The target is a putative ABC transporter from hard ticks (Ixodidae), possibly just one domain of it. The binding site is a largely helical surface with adjoining loops, and the binder is a nanobody.

Target sequence: MSIVFQSYLGYCPQRDGVLDLLTGTETLVLQCQLKGIADTTNYIEVLLEVFNMEDIAEQLVGTYSAGNRRKLSLCLSMIGTPQVLLLDEPYVGISTMARKRIINYISALQRAAKMSIVLTSHR

Starting nanobody: QVQLQESGGGLVQPGGSLRLSCAASGTPLSKAGVGWYRQAPGKERELVASILVGRSPSYAESVEGRFTISRDNVKNTLYLQMNSLKPEDTAMYYCRDDYYDSWGQGTQVTVSS

The two are predicted to dock like this:
Amino acid sequence: MSIVFQSYLGYCPQRDGVLDLLTGTETLVLQCQLKGIADTTNYIEVLLEVFNMEDIAEQLVGTYSAGNRRKLSLCLSMIGTPQVLLLDEPYVGISTMARKRIINYISALQRAAKMSIVLTSHR
Amino acid sequence: QVQLQESGGGLVQPGGSLRLSCAASGTPLSKAGVGWYRQAPGKERELVASILVGRSPSYAESVEGRFTISRDNVKNTLYLQMNSLKPEDTAMYYCRDDYYDSWGQGTQVTVSS
Repeated sequence: MSIVFQSYLGYCPQRDGVLDLLTGTETLVLQCQLKGIADTTNYIEVLLEVFNMEDIAEQLVGTYSAGNRRKLSLCLSMIGTPQVLLLDEPYVGISTMARKRIINYISALQRAAKMSIVLTSHR
Repeated sequence: QVQLQESGGGLVQPGGSLRLSCAASGTPLSKAGVGWYRQAPGKERELVASILVGRSPSYAESVEGRFTISRDNVKNTLYLQMNSLKPEDTAMYYCRDDYYDSWGQGTQVTVSS
């Protein structure tokens, strides 16, 4: 029986013991492997820089603040070839500088990949 | 912040070739995203070619197969090899670092017999 979860629409990840026991880097590596990205090391290094996550990359996700989990969730949603991104208040808790860099990167993806982005804000 | 300087433009006959260079200084070119844009008189600036992390190089349909984007991280330089040039390729060509939102001043390419 097919359910809505098989759609390409992203949801905020639920925390569980397995995800909490991975580092940020390990989580990104796993996602890249699932999406078939070949140059994982360089790709992840750049993503950590864009999202300003270098300092927490080797910490277990279970120790992340809510804001850092938001950054990781946003970063994961962009990995691969999404046809459509649904971003529900994606910048809450992200610094002005980091937000600017993330927006610049997303804009470049839109221009190069013609990706559709739906940004929602209930504020 | 990155500073960008384009060079290599000029006048060339149809069917000819040019290689544009974009030398970066101040900081290294971003690995997140860099590209070449062009603007012909009376037209909007358009993306010509780009290199984004995690993706193969992308090209506008009008230049695919004729233009090749590349980067040399040792020289901190972005290149655009333009082959089989057409009069429609006449434009001011700009280098951009998408991550820093930084532009060069441009280099003119004119394709005319």

Numbering runs sequentially along each chain, not by an antibody scheme. All structures and binding changes here are computed, not measured. Each candidate alters the reference, meaning the best design so far, which is initially the starting nanobody.

Does changing R to V at position 55 and R to Q at position 96 compromise binding?

Prediction: Yes, severely, so the reference stays. In CDR2, R55 touches target A113, while R96 in CDR3 sits near the like charge of target R111. Removing that repulsion might seem helpful, but the candidate cannot be placed reliably, leaving the loss unexplained.

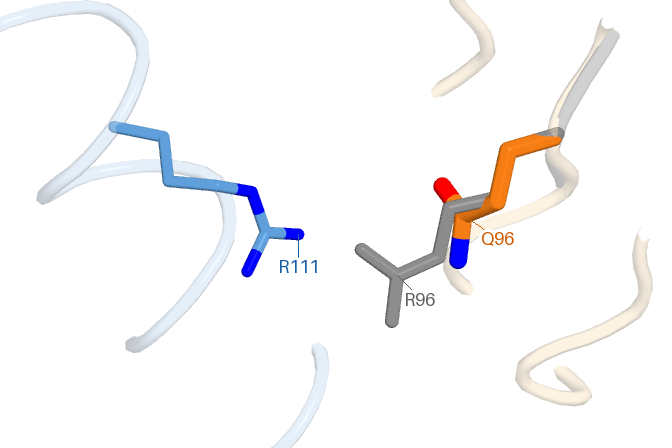
R to Q at position 96 beside target R111, overlaid on the earlier pose, with the old side chain gray, the new orange and target residues blue. Each close-up shows one of several predicted models, with close polar atoms joined by dashes; a bond that most other predictions lack is treated as absent in the text.

Is it favourable to change L to I at position 52 and R to S at position 55?

Prediction: Yes, highly favourable, and this becomes the reference. I52 keeps leucine's contacts with target A108 and L109 and reaches Y105, while S55 has no consistent partner. The binder's V53 and G54 gain backbone hydrogen bonds to target Y105 and T81. CDR2 seems to settle more closely, though neither change can be credited alone.

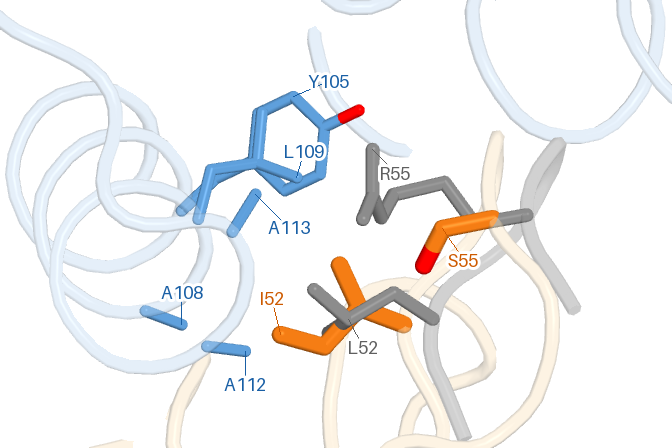
L to I at position 52 and R to S at position 55, with target Y105, A108, L109 and A113.

Would binding be better or worse after I to N at position 52 and Y to L at position 99?

Prediction: Worse, so neither is kept. Polar N52 gives up a hydrophobic patch, only grazing target Y105. In CDR3, L99 still lies against target V50 and R101 but loses tyrosine's hydrogen bond to the V50 backbone. Either loss could matter.

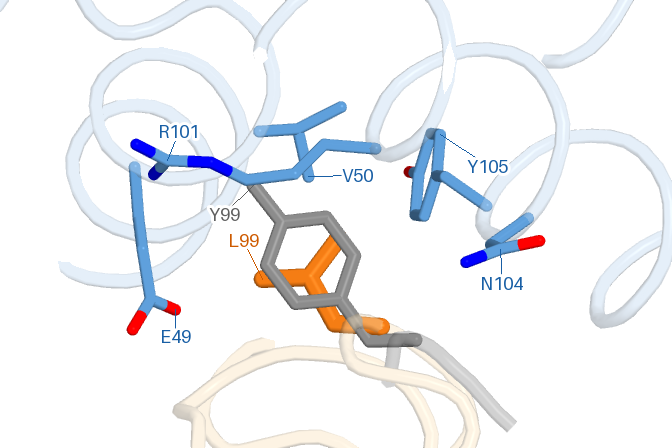
Y to L at position 99, with target E49, V50 and R101.

Does changing S to N at position 50 and R to N at position 96 compromise binding?

Prediction: Yes, badly, and the reference stands. The binder's S50 only brushes target A112, and R96 neighbours target R111. No trustworthy pose emerges. Both replacements of R96 fare poorly, but each has a companion change, so its importance is uncertain.

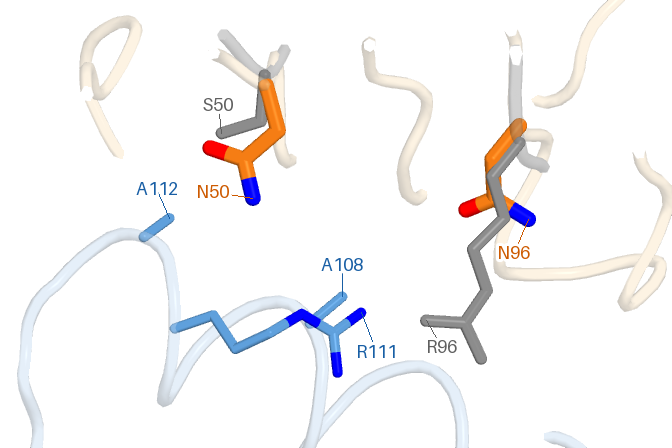
S to N at position 50 and R to N at position 96, with target R111 and A112.

Could you say whether Y to D at position 99 is favourable?

Prediction: No, it is strongly unfavourable and is dropped. D99 forms a salt bridge with target R101 but loses both the packing and the hydrogen bond at V50. The binder's Y100 also leaves R101. A charge pair apparently cannot replace what the large ring provides.

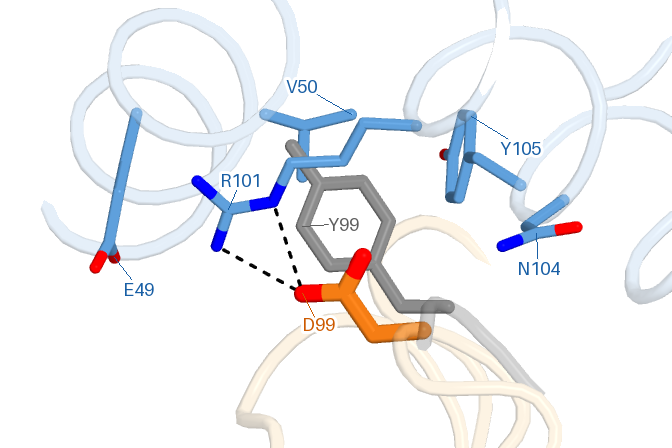
Y to D at position 99, with target V50, R101 and N104.

Would binding be better or worse after Y to K at position 99?

Prediction: Much worse, so tyrosine stays. The model finds no dependable arrangement. Lysine would remove the ring lying against target V50 and bring positive charge near R101, both plausible penalties.

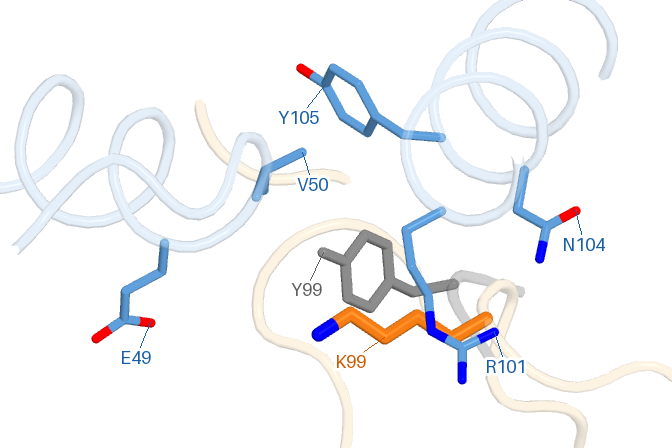
Y to K at position 99, overlaid on the earlier pose beside target V50 and R101.

Does D to E at position 98 compromise binding?

Prediction: No, it is an improvement and becomes the reference. Both acids touch target A108 and form a salt bridge with R111, but glutamate's extra methylene may allow more comfortable geometry. Elsewhere, the binder's S58 gains contact with target A112, while its framework L47 loses contact with R111.

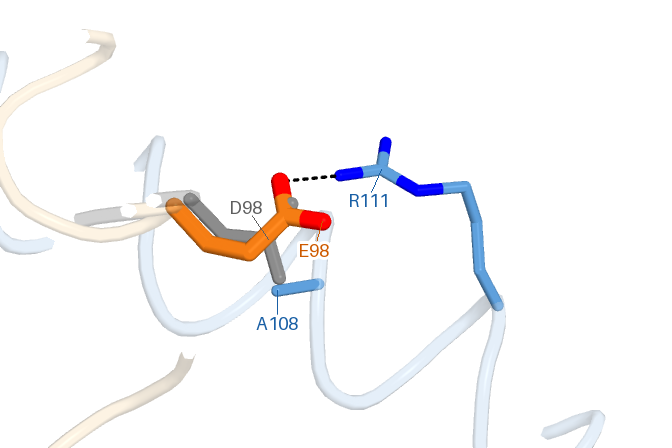
D to E at position 98, with target A108 and R111.

Is G to F at position 54 a favourable change?

Prediction: It is about neutral and is not adopted. The ring reaches target Y43, V46 and L47, and the binder's K31 gains a salt bridge with target E49. However, glycine's backbone hydrogen bond to target T81 disappears, along with some neighbouring contacts. Gains and losses seem to cancel.

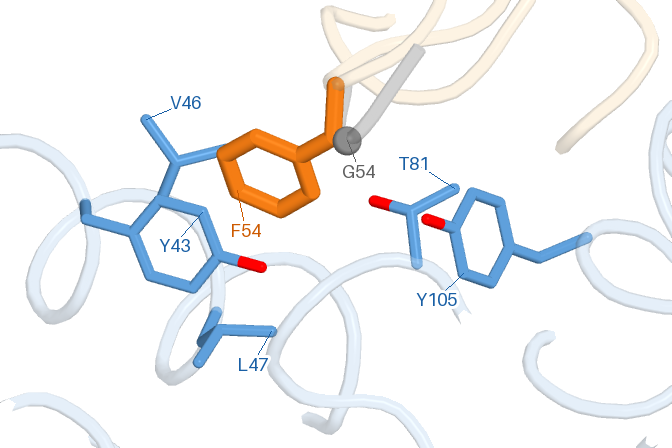
G to F at position 54, with target Y43, V46, L47 and T81.

Would binding be better or worse after S to T at position 58?

Prediction: Neither, it should be similar, so serine stays. Both small hydroxyl side chains rest against target A112, and the added methyl finds no new partner.

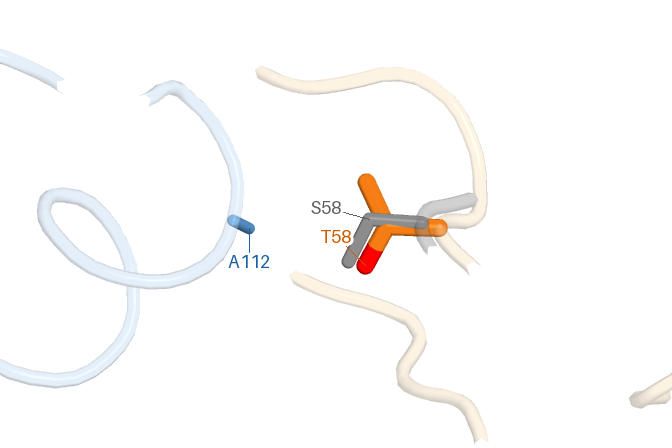
S to T at position 58, with target A112.

Does changing G to Q at position 54 and S to T at position 58 compromise binding?

Prediction: Yes, and both are discarded. Q54 loses the hydrogen bond to target T81 and only skims Y43, while T58 loosens against A112. The binder's I52 and V53 also lose packing and a hydrogen bond, respectively, at target Y105. Since T58 alone is neutral, glutamine is the likelier cause, perhaps being too polar for this patch.

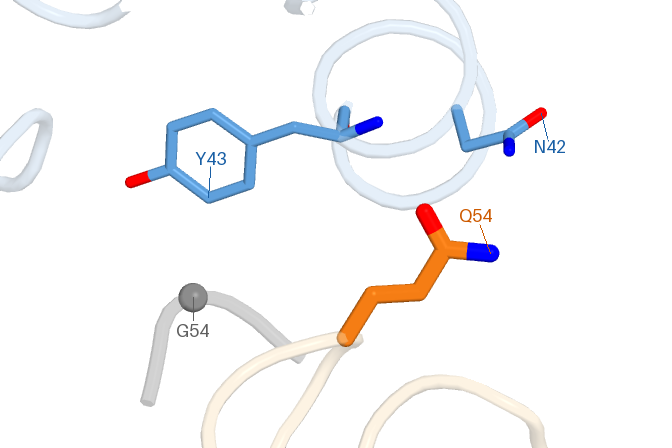
G to Q at position 54 near target N42 and Y43, with the old binder overlaid on the new pose.

Could you say whether V to I at position 53 is favourable?

Prediction: It neither helps nor harms appreciably, so valine stays. Both branched side chains nestle against target Y43, V46 and Y105 and keep the backbone hydrogen bond to Y105.

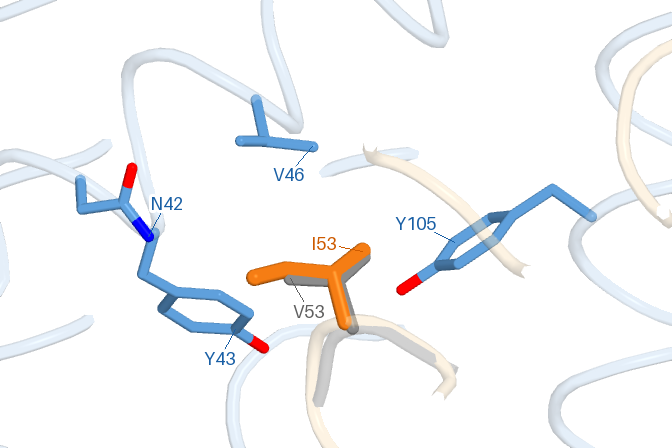
V to I at position 53, with target Y43, V46 and Y105.

Would binding be better or worse after I to Y at position 52 and S to P at position 58?

Prediction: Far worse, and the reference holds. With no credible pose, the cause is speculative. Tyrosine may crowd isoleucine's place among target Y105, A108, L109 and A112, or proline may distort the binder's backbone beside A112.

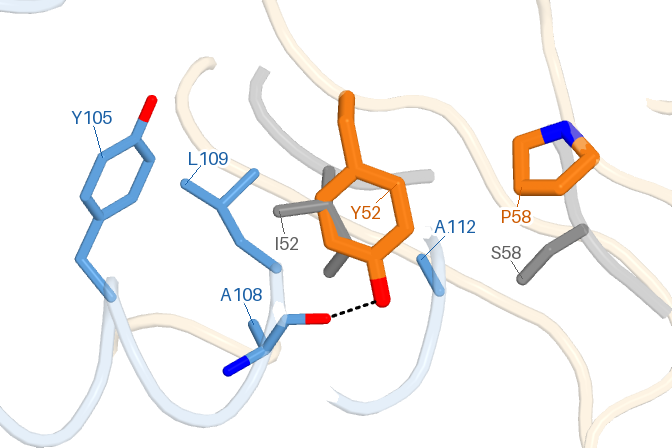
I to Y at position 52 and S to P at position 58, with target Y105, A108, L109 and A112.

Does changing S to P at position 50 and Y to A at position 99 compromise binding?

Prediction: Yes, so neither carries forward. P50 sits closer against target A112, but A99 loses tyrosine's contacts with target V50 and R101, retaining only its backbone hydrogen bond to N104. The missing ring is a likely cause, though proline may contribute.

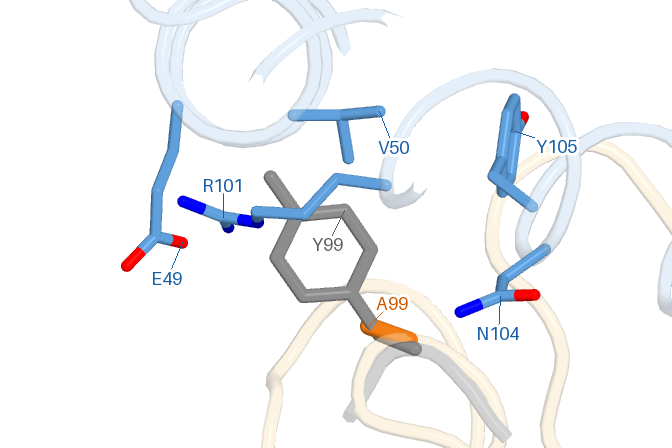
Y to A at position 99, with target V50, R101 and N104.

Is it favourable to change G to F at position 54 and S to Y at position 55?

Prediction: Yes, favourable, and the pair enters the reference. F54 again trades the hydrogen bond to target T81 for contact with Y43, V46 and L47, and the binder's K31 pairs with target E49. Where serine makes only glancing contacts, Y55 lies against target T81, L109 and K114 and hydrogen-bonds to the P82 backbone. Because F54 alone is neutral, the gain probably comes from tyrosine, by itself or in cooperation with F54.

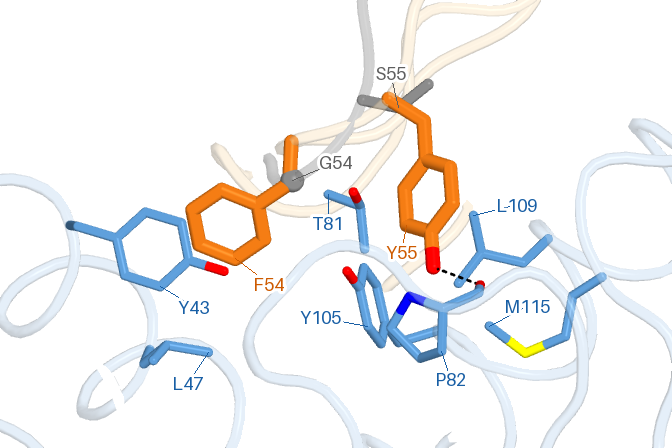
G to F at position 54 and S to Y at position 55, with target Y43, L47, T81, P82 and L109.

Would binding be better or worse after F to M at position 54 and Y to F at position 99?

Prediction: Much worse, so both are set aside. M54 touches only target Y43, losing V46 and L47. F99 keeps the ring contacts but, lacking a hydroxyl, loses the hydrogen bonds to the target backbone at E49 and V50. The binder's K31 also loses its salt bridge. The two changes' effects cannot be separated.

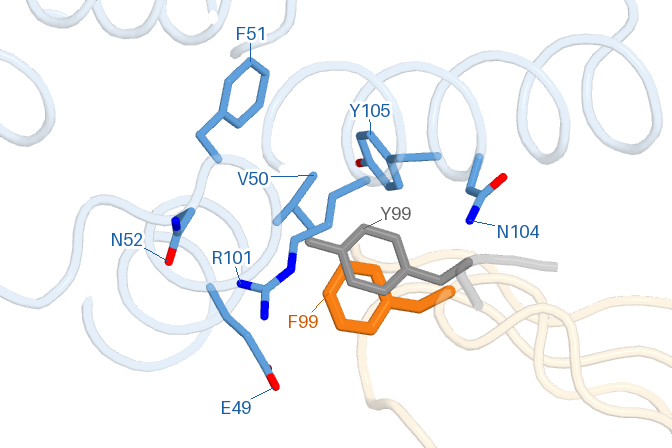
Y to F at position 99, with target E49, V50 and R101.

Does changing K to R at position 31 and Y to E at position 99 compromise binding?

Prediction: Yes, heavily, and the reference is retained. In CDR1, R31 preserves the salt bridge with target E49. E99 pairs with target R101 but abandons tyrosine's contacts with E49 and V50. The resemblance to the aspartate candidate suggests position 99 is mainly responsible.

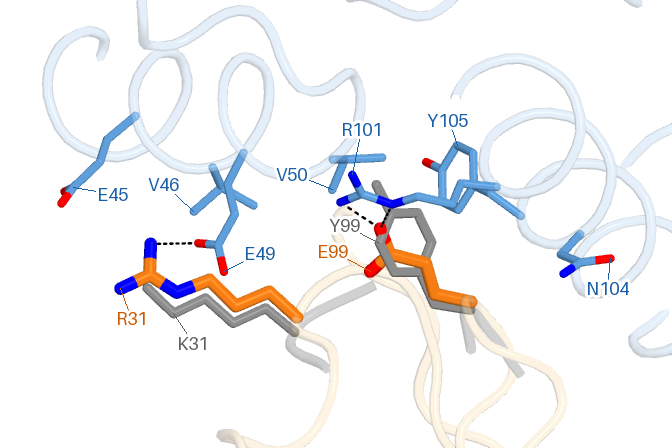
K to R at position 31 and Y to E at position 99, with target E49, V50 and R101.

The best design carries I52, F54, Y55 and E98, and is predicted to bind far better than the starting nanobody.

Final sequence: QVQLQESGGGLVQPGGSLRLSCAASGTPLSKAGVGWYRQAPGKERELVASIIVFYSPSYAESVEGRFTISRDNVKNTLYLQMNSLKPEDTAMYYCRDEYYDSWGQGTQVTVSS

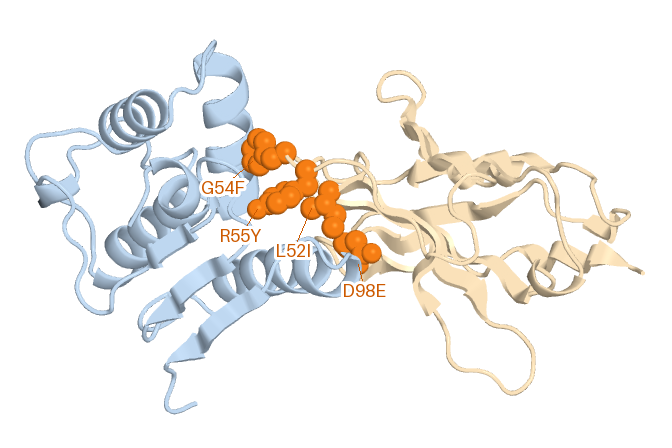
The final complex, with the target pale blue, the binder pale orange and side chains differing from the start as orange spheres.

The predictions favour a hydrophobic CDR2: isoleucine at 52 against target Y105, A108 and L109, valine or isoleucine at 53 by V46 and Y105, and phenylalanine at 54 together with tyrosine at 55, whose hydroxyl can reach the target's P82 backbone. Position 58 accepts serine or threonine. In CDR3, they favour glutamate at 98 opposite target R111 and tyrosine at 99, which combines packing with hydrogen bonds to the target backbone. In CDR1, K31 supplies a positive partner for target E49.

Above all, the predictions discourage charged replacements at 99, even those that form a salt bridge. On weaker evidence from paired changes, they also discourage other replacements there, asparagine or tyrosine at 52, glutamine or methionine at 54, and removing R96.